The target is a DUF5666 domain-containing protein.

Target sequence: MKSTISLTITTLFFGMTLFAHHSIVGTYDYNKHVTLDGKIVQVSLRNPHSFVQVEVADANGVVQRWSMEWGSAAVLVNQGVDRNSFKIGDQVQVTGNPARSGDTRARLETIRRPSDGLSWGGKPGQTVD

Starting nanobody, numbered sequentially rather than by an antibody scheme: QVQLVESGGGSVQPGGSLRLSCVVSGYTSNNYYTGWFRQVPGKGLEWVSGIFPLDGKTYYADSVKGRFTISQDNAKNTVYLQMNSLKPEDTAMYYCAAERLEPYRLGGLQYWGKGTQVTVSS

Backbone model:
Amino acid sequence: MKSTISLTITTLFFGMTLFAHHSIVGTYDYNKHVTLDGKIVQVSLRNPHSFVQVEVADANGVVQRWSMEWGSAAVLVNQGVDRNSFKIGDQVQVTGNPARSGDTRARLETIRRPSDGLSWGGKPGQTVD
Amino acid sequence: QVQLVESGGGSVQPGGSLRLSCVVSGYTSNNYYTGWFRQVPGKGLEWVSGIFPLDGKTYYADSVKGRFTISQDNAKNTVYLQMNSLKPEDTAMYYCAAERLEPYRLGGLQYWGKGTQVTVSS
Repeated sequence: MKSTISLTITTLFFGMTLFAHHSIVGTYDYNKHVTLDGKIVQVSLRNPHSFVQVEVADANGVVQRWSMEWGSAAVLVNQGVDRNSFKIGDQVQVTGNPARSGDTRARLETIRRPSDGLSWGGKPGQTVD
Repeated sequence: QVQLVESGGGSVQPGGSLRLSCVVSGYTSNNYYTGWFRQVPGKGLEWVSGIFPLDGKTYYADSVKGRFTISQDNAKNTVYLQMNSLKPEDTAMYYCAAERLEPYRLGGLQYWGKGTQVTVSS
């Protein structure tokens, strides 16, 4: 009895939980949306995924760092994004699908800079072109 | 051709109000961000306020928040800037500018008006 239970636990822990988080089930909850106003502190345009780090102050003034996962640099370049588009220090509004883990991470849906209207993205499921 | 025309500038005393208008023509769609900018002689352009076309959300520079209100009337192709509680520091040439938005293609501010002067003095 104990050996059967141990094998089942080992199989479940090794195979299902780790691989599902990294390969199949979205890290992000596509049924949830967050809207964050903050300041860009890092932009990383790379393949296969780019990132924008945004500092967001809560109601108490405590700053949290959100990591917004973006598309590949190759796709983004074709959409007109380059390293000078959104810069460190920019005030932006971002929206995205938050991580299921509850971490301060999200899949980027939209980013826009109110000071000149520069914007990227659209609603989930919408296509451009 | 897209054109933007500002109007409503003038001279007022401190604490006074003005309403600027930005009338647009030549749009082939209604998906344009509109921003108000100002320039004091010898200084660079300062962003004042902006309005996004899809969700109608408005944004303000800290220096004008609570005193200025941006709005739009799509039937008249006009964007307004209501300026209340004006201060001498608000004296500047005011410009409206527009950017055509595409969901997955970055652009930039493409169209500018010629400006309207606002002067706040005793």

All structures and binding effects described here are computed predictions, not measurements.

Leu106Ser + Gly107Arg, both in the nanobody's CDR3, gives a much poorer predicted binder than the starting design. Leu106 originally lies against target Gly80, Val81, Phe86, Leu118, Ser119 and Trp120 and shares a backbone hydrogen bond with Gln79, while Gly107 just brushes target Leu118. The variant cannot be placed reliably on the target. Serine is probably too small and polar for this largely hydrophobic patch, though crowding by arginine could also be responsible.

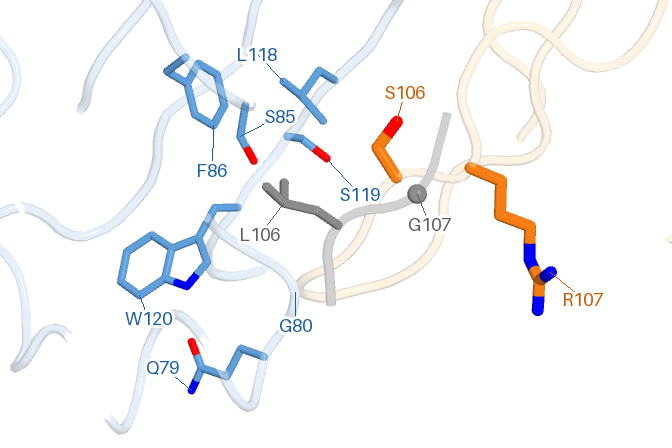
Leu106Ser + Gly107Arg near target Gln79, Phe86, Leu118 and Trp120, with old side chains in gray, new ones in orange and target residues in blue. Dashes in these pictures mark polar contacts in a single prediction; only those that persist from model to model count as bonds in the text.

Tyr104Lys + Gly107Tyr, again in CDR3 of the starting design, is predicted to diminish binding sharply. Tyr104 rests against target Gln79, Trp120, Gly121, Gly122 and Val128, and hydrogen-bonds to the Gly122 backbone. No dependable complex emerges after the mutations. Lysine may be a poor substitute for a flat ring here, and tyrosine may not fit where glycine sits.

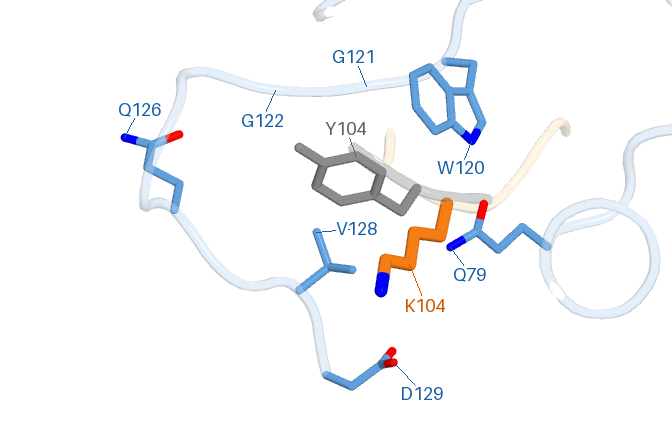
Tyr104Lys, overlaid on the starting pose beside target Gln79, Trp120 and Gly122.

With Tyr33Asn + Tyr59Trp, the nanobody is a far poorer predicted binder. Tyr33 in CDR1 hydrogen-bonds to the backbone of target Pro114 and touches Asp116 and Gly117. Tyr59 in CDR2 leans on the same proline and hydrogen-bonds to target Gln93 and Arg112. The variant has no well-defined binding mode, plausibly because neither short asparagine nor bulky tryptophan puts a polar group where the tyrosine hydroxyl sits.

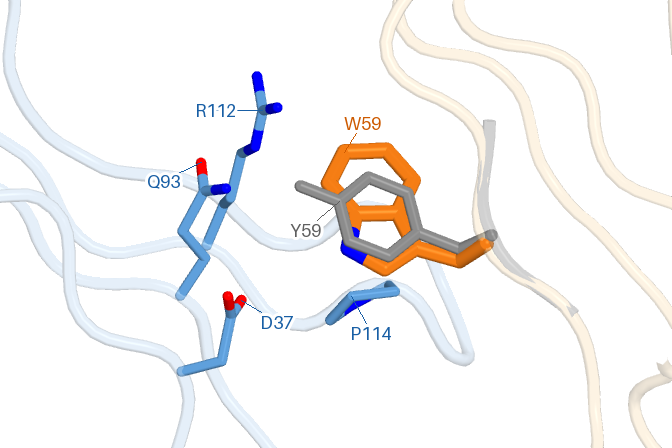
Tyr59Trp, superimposed on the starting pose with target Gln93, Arg112 and Pro114.

Tyr33Arg alone is predicted to diminish binding greatly. The contacts with target Pro114, Asp116 and Gly117 give way to an uncertain placement of the whole nanobody. Although Asp116 offers an opposite charge, this target loop seems to need tyrosine's shape and hydrogen bond more than a flexible cation.

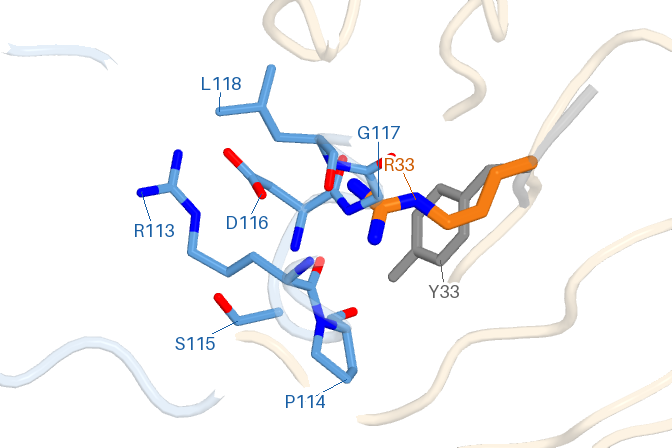
Tyr33Arg, laid onto the starting pose next to target Pro114, Asp116 and Gly117.

The Tyr59Phe + Leu109Ala variant is a much poorer predicted binder. Phenylalanine keeps the ring that meets target Pro114 but lacks the hydroxyl for bonding to Gln93 and Arg112. Alanine shortens the CDR3 side chain that rests on target Asp116. With no trustworthy complex to inspect, either loss could explain the result.

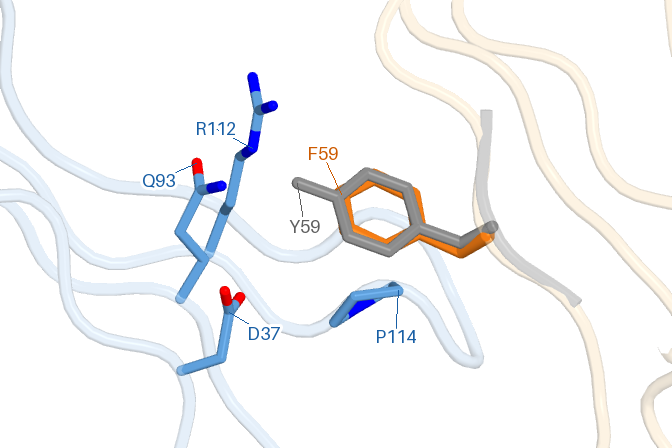
Tyr59Phe, overlaid on the starting pose among target Asp37, Gln93, Arg112 and Pro114.

Lys57Tyr + Glu99Asn is predicted to boost binding, and becomes the best design so far. In CDR2, Lys57 only grazes target Gln93 and Arg112, whereas Tyr57 settles against Gln93. In CDR3, Glu99 has marginal contact with target Asp116, Gly117 and Leu118, whereas Asn99 hydrogen-bonds to the Gly117 backbone. The nanobody also shifts on the target. Each mutation removes a charge near a like charge on the target, which may help, but their contributions cannot be separated.

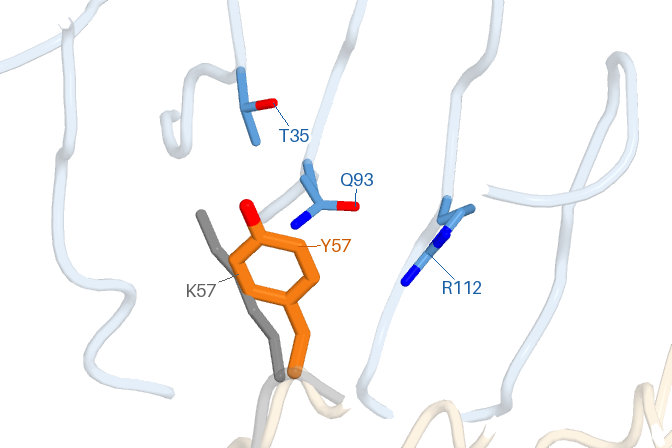
Lys57Tyr near target Thr35, Gln93 and Arg112, with the earlier nanobody laid onto the new pose.

Adding Glu102Gly to that design makes a poorer predicted binder. Glu102 in CDR3 has no persistent target contact, and glycine only skims target Gly121. Nanobody Arg100 even gains a salt bridge with target Asp129, so the contacts do not explain the decline. Extra loop flexibility is one possibility.

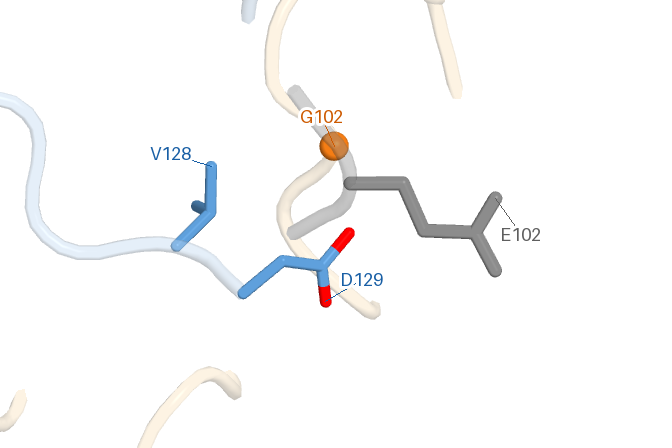
Glu102Gly with target Val128 and Asp129.

Phe52Asp + Tyr104Gln is predicted to diminish binding severely. In the best design so far, CDR2's Phe52 lies against target Arg112 and Pro114, while Tyr104 covers target Trp120 through Gly122 and forms a backbone hydrogen bond with Gly121. Without the two rings, the nanobody finds no convincing position. Any attraction between the new aspartate and target Arg112 apparently cannot make up for the lost aromatic surface.

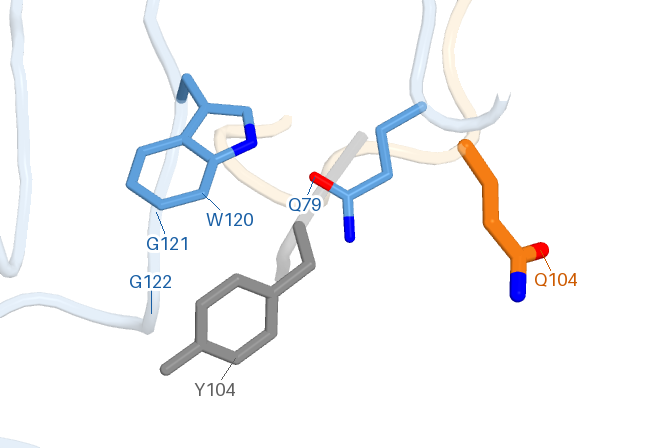
Tyr104Gln, placed on the earlier pose by target Trp120, Gly121 and Gly122.

Tyr104Asn + Leu109Arg yields a far poorer predicted binder. Asn104 makes only glancing contact with target Gln79, Trp120 and Gly121, losing tyrosine's close fit and backbone hydrogen bond. Arg109 gives up leucine's contact with target Asp116 and forms no lasting salt bridge in its place. Nanobody Asn99 also loses its bond to target Gly117, suggesting a disturbance that spreads through CDR3.

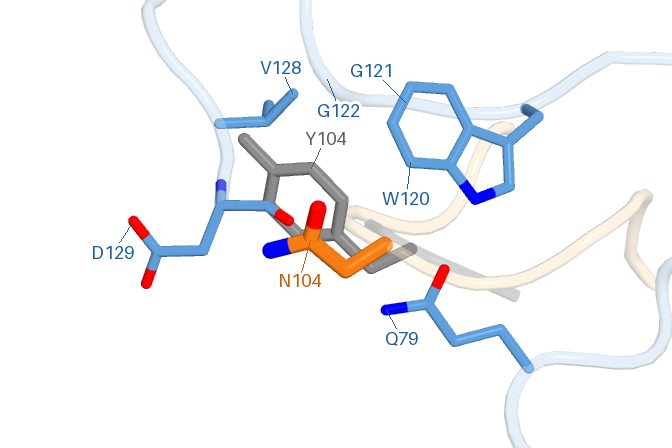
Tyr104Asn beside target Gln79, Trp120 and Gly121.

The Thr34Val + Leu109Ile variant is a better predicted binder, and both mutations are carried forward. Position 34 in CDR1 makes no sustained target contact with either side chain, and Ile109 touches target Asp116 as leucine does. The contacts therefore leave the gain unexplained. Valine might improve the nanobody's internal packing, or isoleucine might steady CDR3.

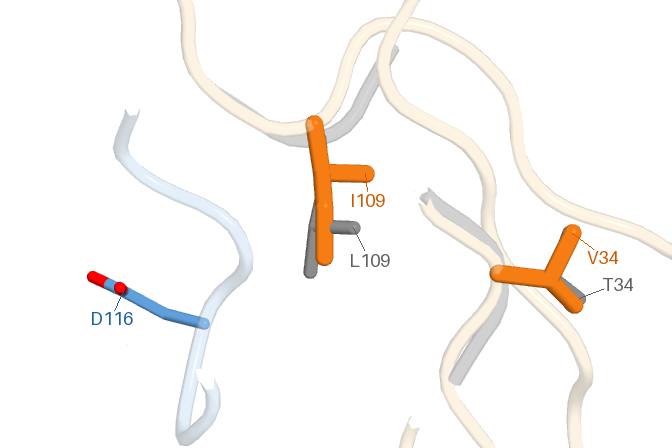
Thr34Val + Leu109Ile, shown with target Asp116.

Phe52Tyr is predicted to boost binding, and joins the best design so far. Both rings lie against target Arg112, a sensible pairing of an aromatic face with a cationic side chain. No new hydrogen bond appears, so the reason for the gain is unclear, though the hydroxyl may suit the polar surroundings.

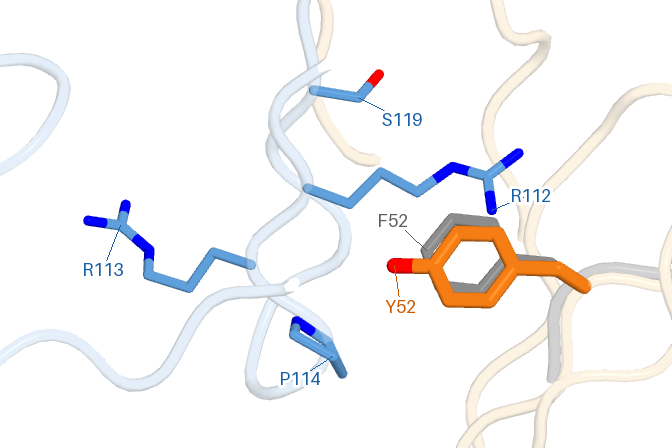
Phe52Tyr next to target Arg112 and Pro114.

With Glu102Asn, the updated design becomes a poorer predicted binder. Glutamate now brushes target Gly121, and asparagine touches Gly121 and Val128 just as lightly. However, nanobody Tyr104 loses its backbone hydrogen bond to Gly121. Since glycine also fares worse here, Glu102 may help indirectly, through loop shape or charge.

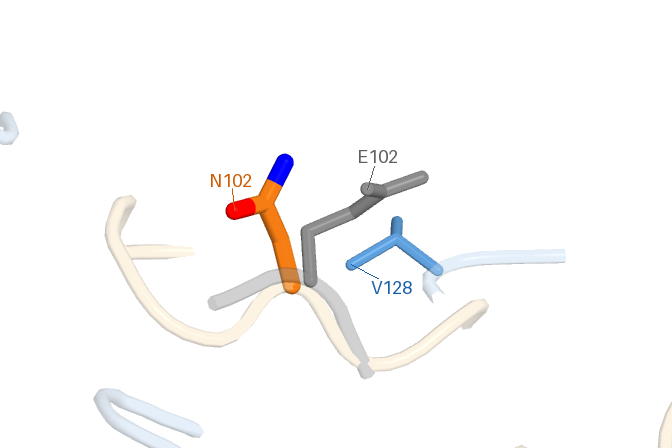
Glu102Asn near target Val128.

Tyr57Phe leaves predicted binding about the same, and tyrosine stays. Position 57 now rests against target Thr35, and either ring supplies that contact. The hydroxyl appears to contribute little.

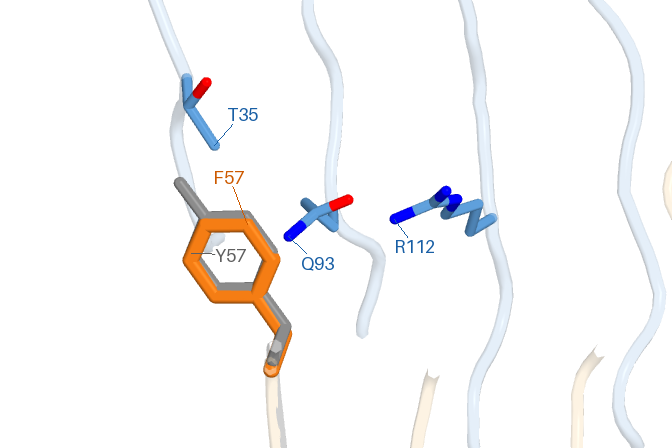
Tyr57Phe with target Thr35, Gln93 and Arg112.

Asn99Arg + Gly107Pro is predicted to diminish binding substantially. Arg99 lies against target Gly117 and Leu118 but lacks asparagine's hydrogen bond to Gly117. In the best design so far, Gly107 shares a backbone hydrogen bond with target Ser119, whereas proline, which has no backbone NH, falls out of contact. The nanobody shifts, and its Phe37 and Tyr57 leave target Asp116 and Thr35, respectively. Its Tyr59 trades a bond to target Asp37 for one to Arg112. New contacts from Tyr33 to target Asp116 and from Arg105 to target Gly80 evidently do not compensate.

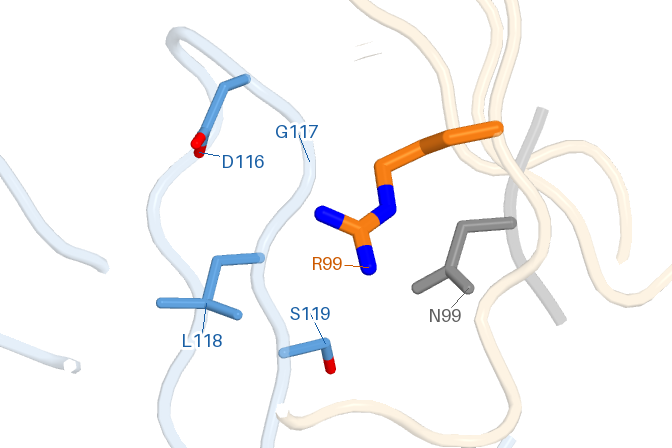
Asn99Arg alongside target Asp116, Gly117, Leu118 and Ser119.

Tyr59Trp + Tyr104Asn makes a much poorer predicted binder. Before the mutations, Tyr59 hydrogen-bonds to target Asp37 and Gln93 and touches Pro114, while Tyr104 engages target Trp120 through Gly122. Afterwards the nanobody moves, and neither replacement keeps a stable contact. Tryptophan may be too large for one site and asparagine too small for the other, though neither is tested alone.

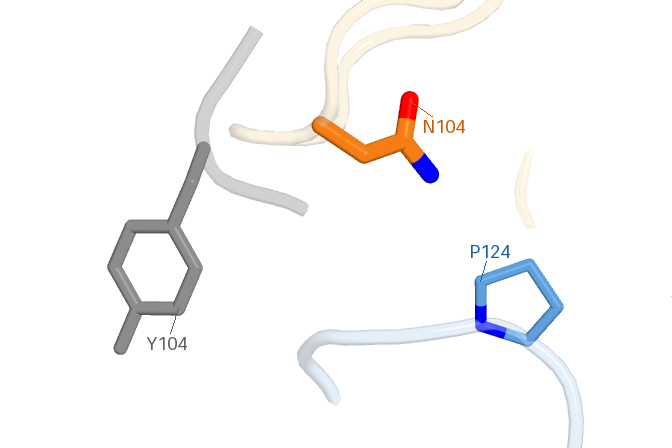
Tyr104Asn and target Pro124, with the earlier nanobody superimposed on the new pose.

Tyr33Met + Gly107His is predicted to diminish binding drastically. Tyr33 touches target Pro114 and Gly117 and bonds to the Pro114 backbone, while Gly107 pairs with the backbone of target Ser119. The variant cannot be positioned with confidence. Methionine lacks tyrosine's hydroxyl, and histidine may obstruct the close approach that glycine allows.

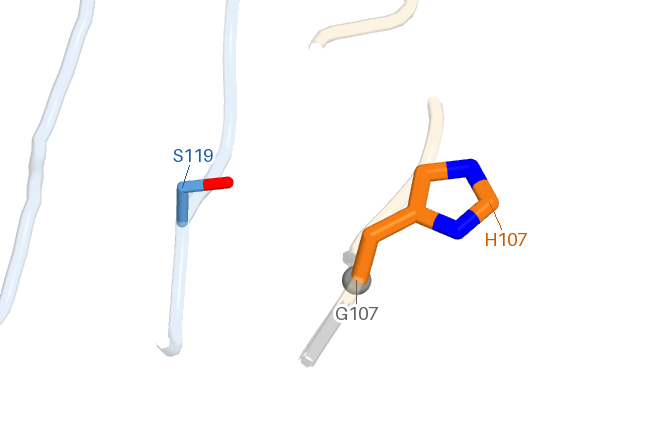
Gly107His beside target Ser119.

The best design overall carries Thr34Val + Phe52Tyr + Lys57Tyr + Glu99Asn + Leu109Ile. It is a far better predicted binder than the start, and its interface is modelled with confidence.

Final sequence: QVQLVESGGGSVQPGGSLRLSCVVSGYTSNNYYVGWFRQVPGKGLEWVSGIYPLDGYTYYADSVKGRFTISQDNAKNTVYLQMNSLKPEDTAMYYCAANRLEPYRLGGIQYWGKGTQVTVSS

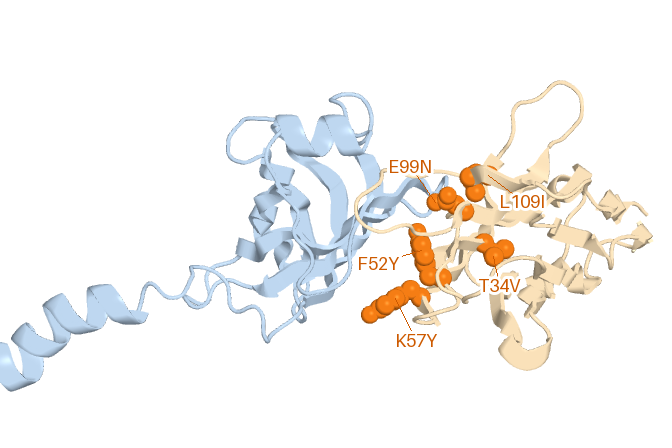
The whole final complex, with the target in pale blue, the nanobody in pale orange and side chains that differ from the start as orange spheres.

The predictions favor a binder that follows the target from Arg112 to Gly122, combining aromatic contacts with hydrogen bonds to the backbone. Nanobody Tyr33 and framework Trp47 both bond to the backbone of target Pro114, and a small neutral amide at position 99 bonds to that of Gly117. In CDR2, Tyr59 reaches target Asp37 and Gln93, while target Arg112 meets the ring of Tyr52 and forms a salt bridge with nanobody Asp55. Either tyrosine or phenylalanine serves at position 57, against target Thr35.

In CDR3, the favored arrangement has tyrosine at 104 against target Trp120, a hydrophobic leucine at 106 among target Val81, Phe86 and Leu118, and glycine at 107. These three also make backbone hydrogen bonds to target Gly121, Gln79 and Ser119, respectively. Nonpolar Ile109 and framework Phe37 rest on target Asp116. Nanobody Glu102 is worth keeping despite its slight contact, as is Val34 together with Ile109.

Single mutations argue against arginine at 33 and against glycine or asparagine at 102. Paired mutations, where individual blame is less certain, disfavor replacing Tyr59, putting non-aromatic polar residues at 52, 104 or 106, adding bulk or proline at 107, trimming 109 to alanine, and placing arginine at 99 or 109. Even around the target's acidic Asp116, the predictions favor a close fit and neutral hydrogen bonds over added positive charge.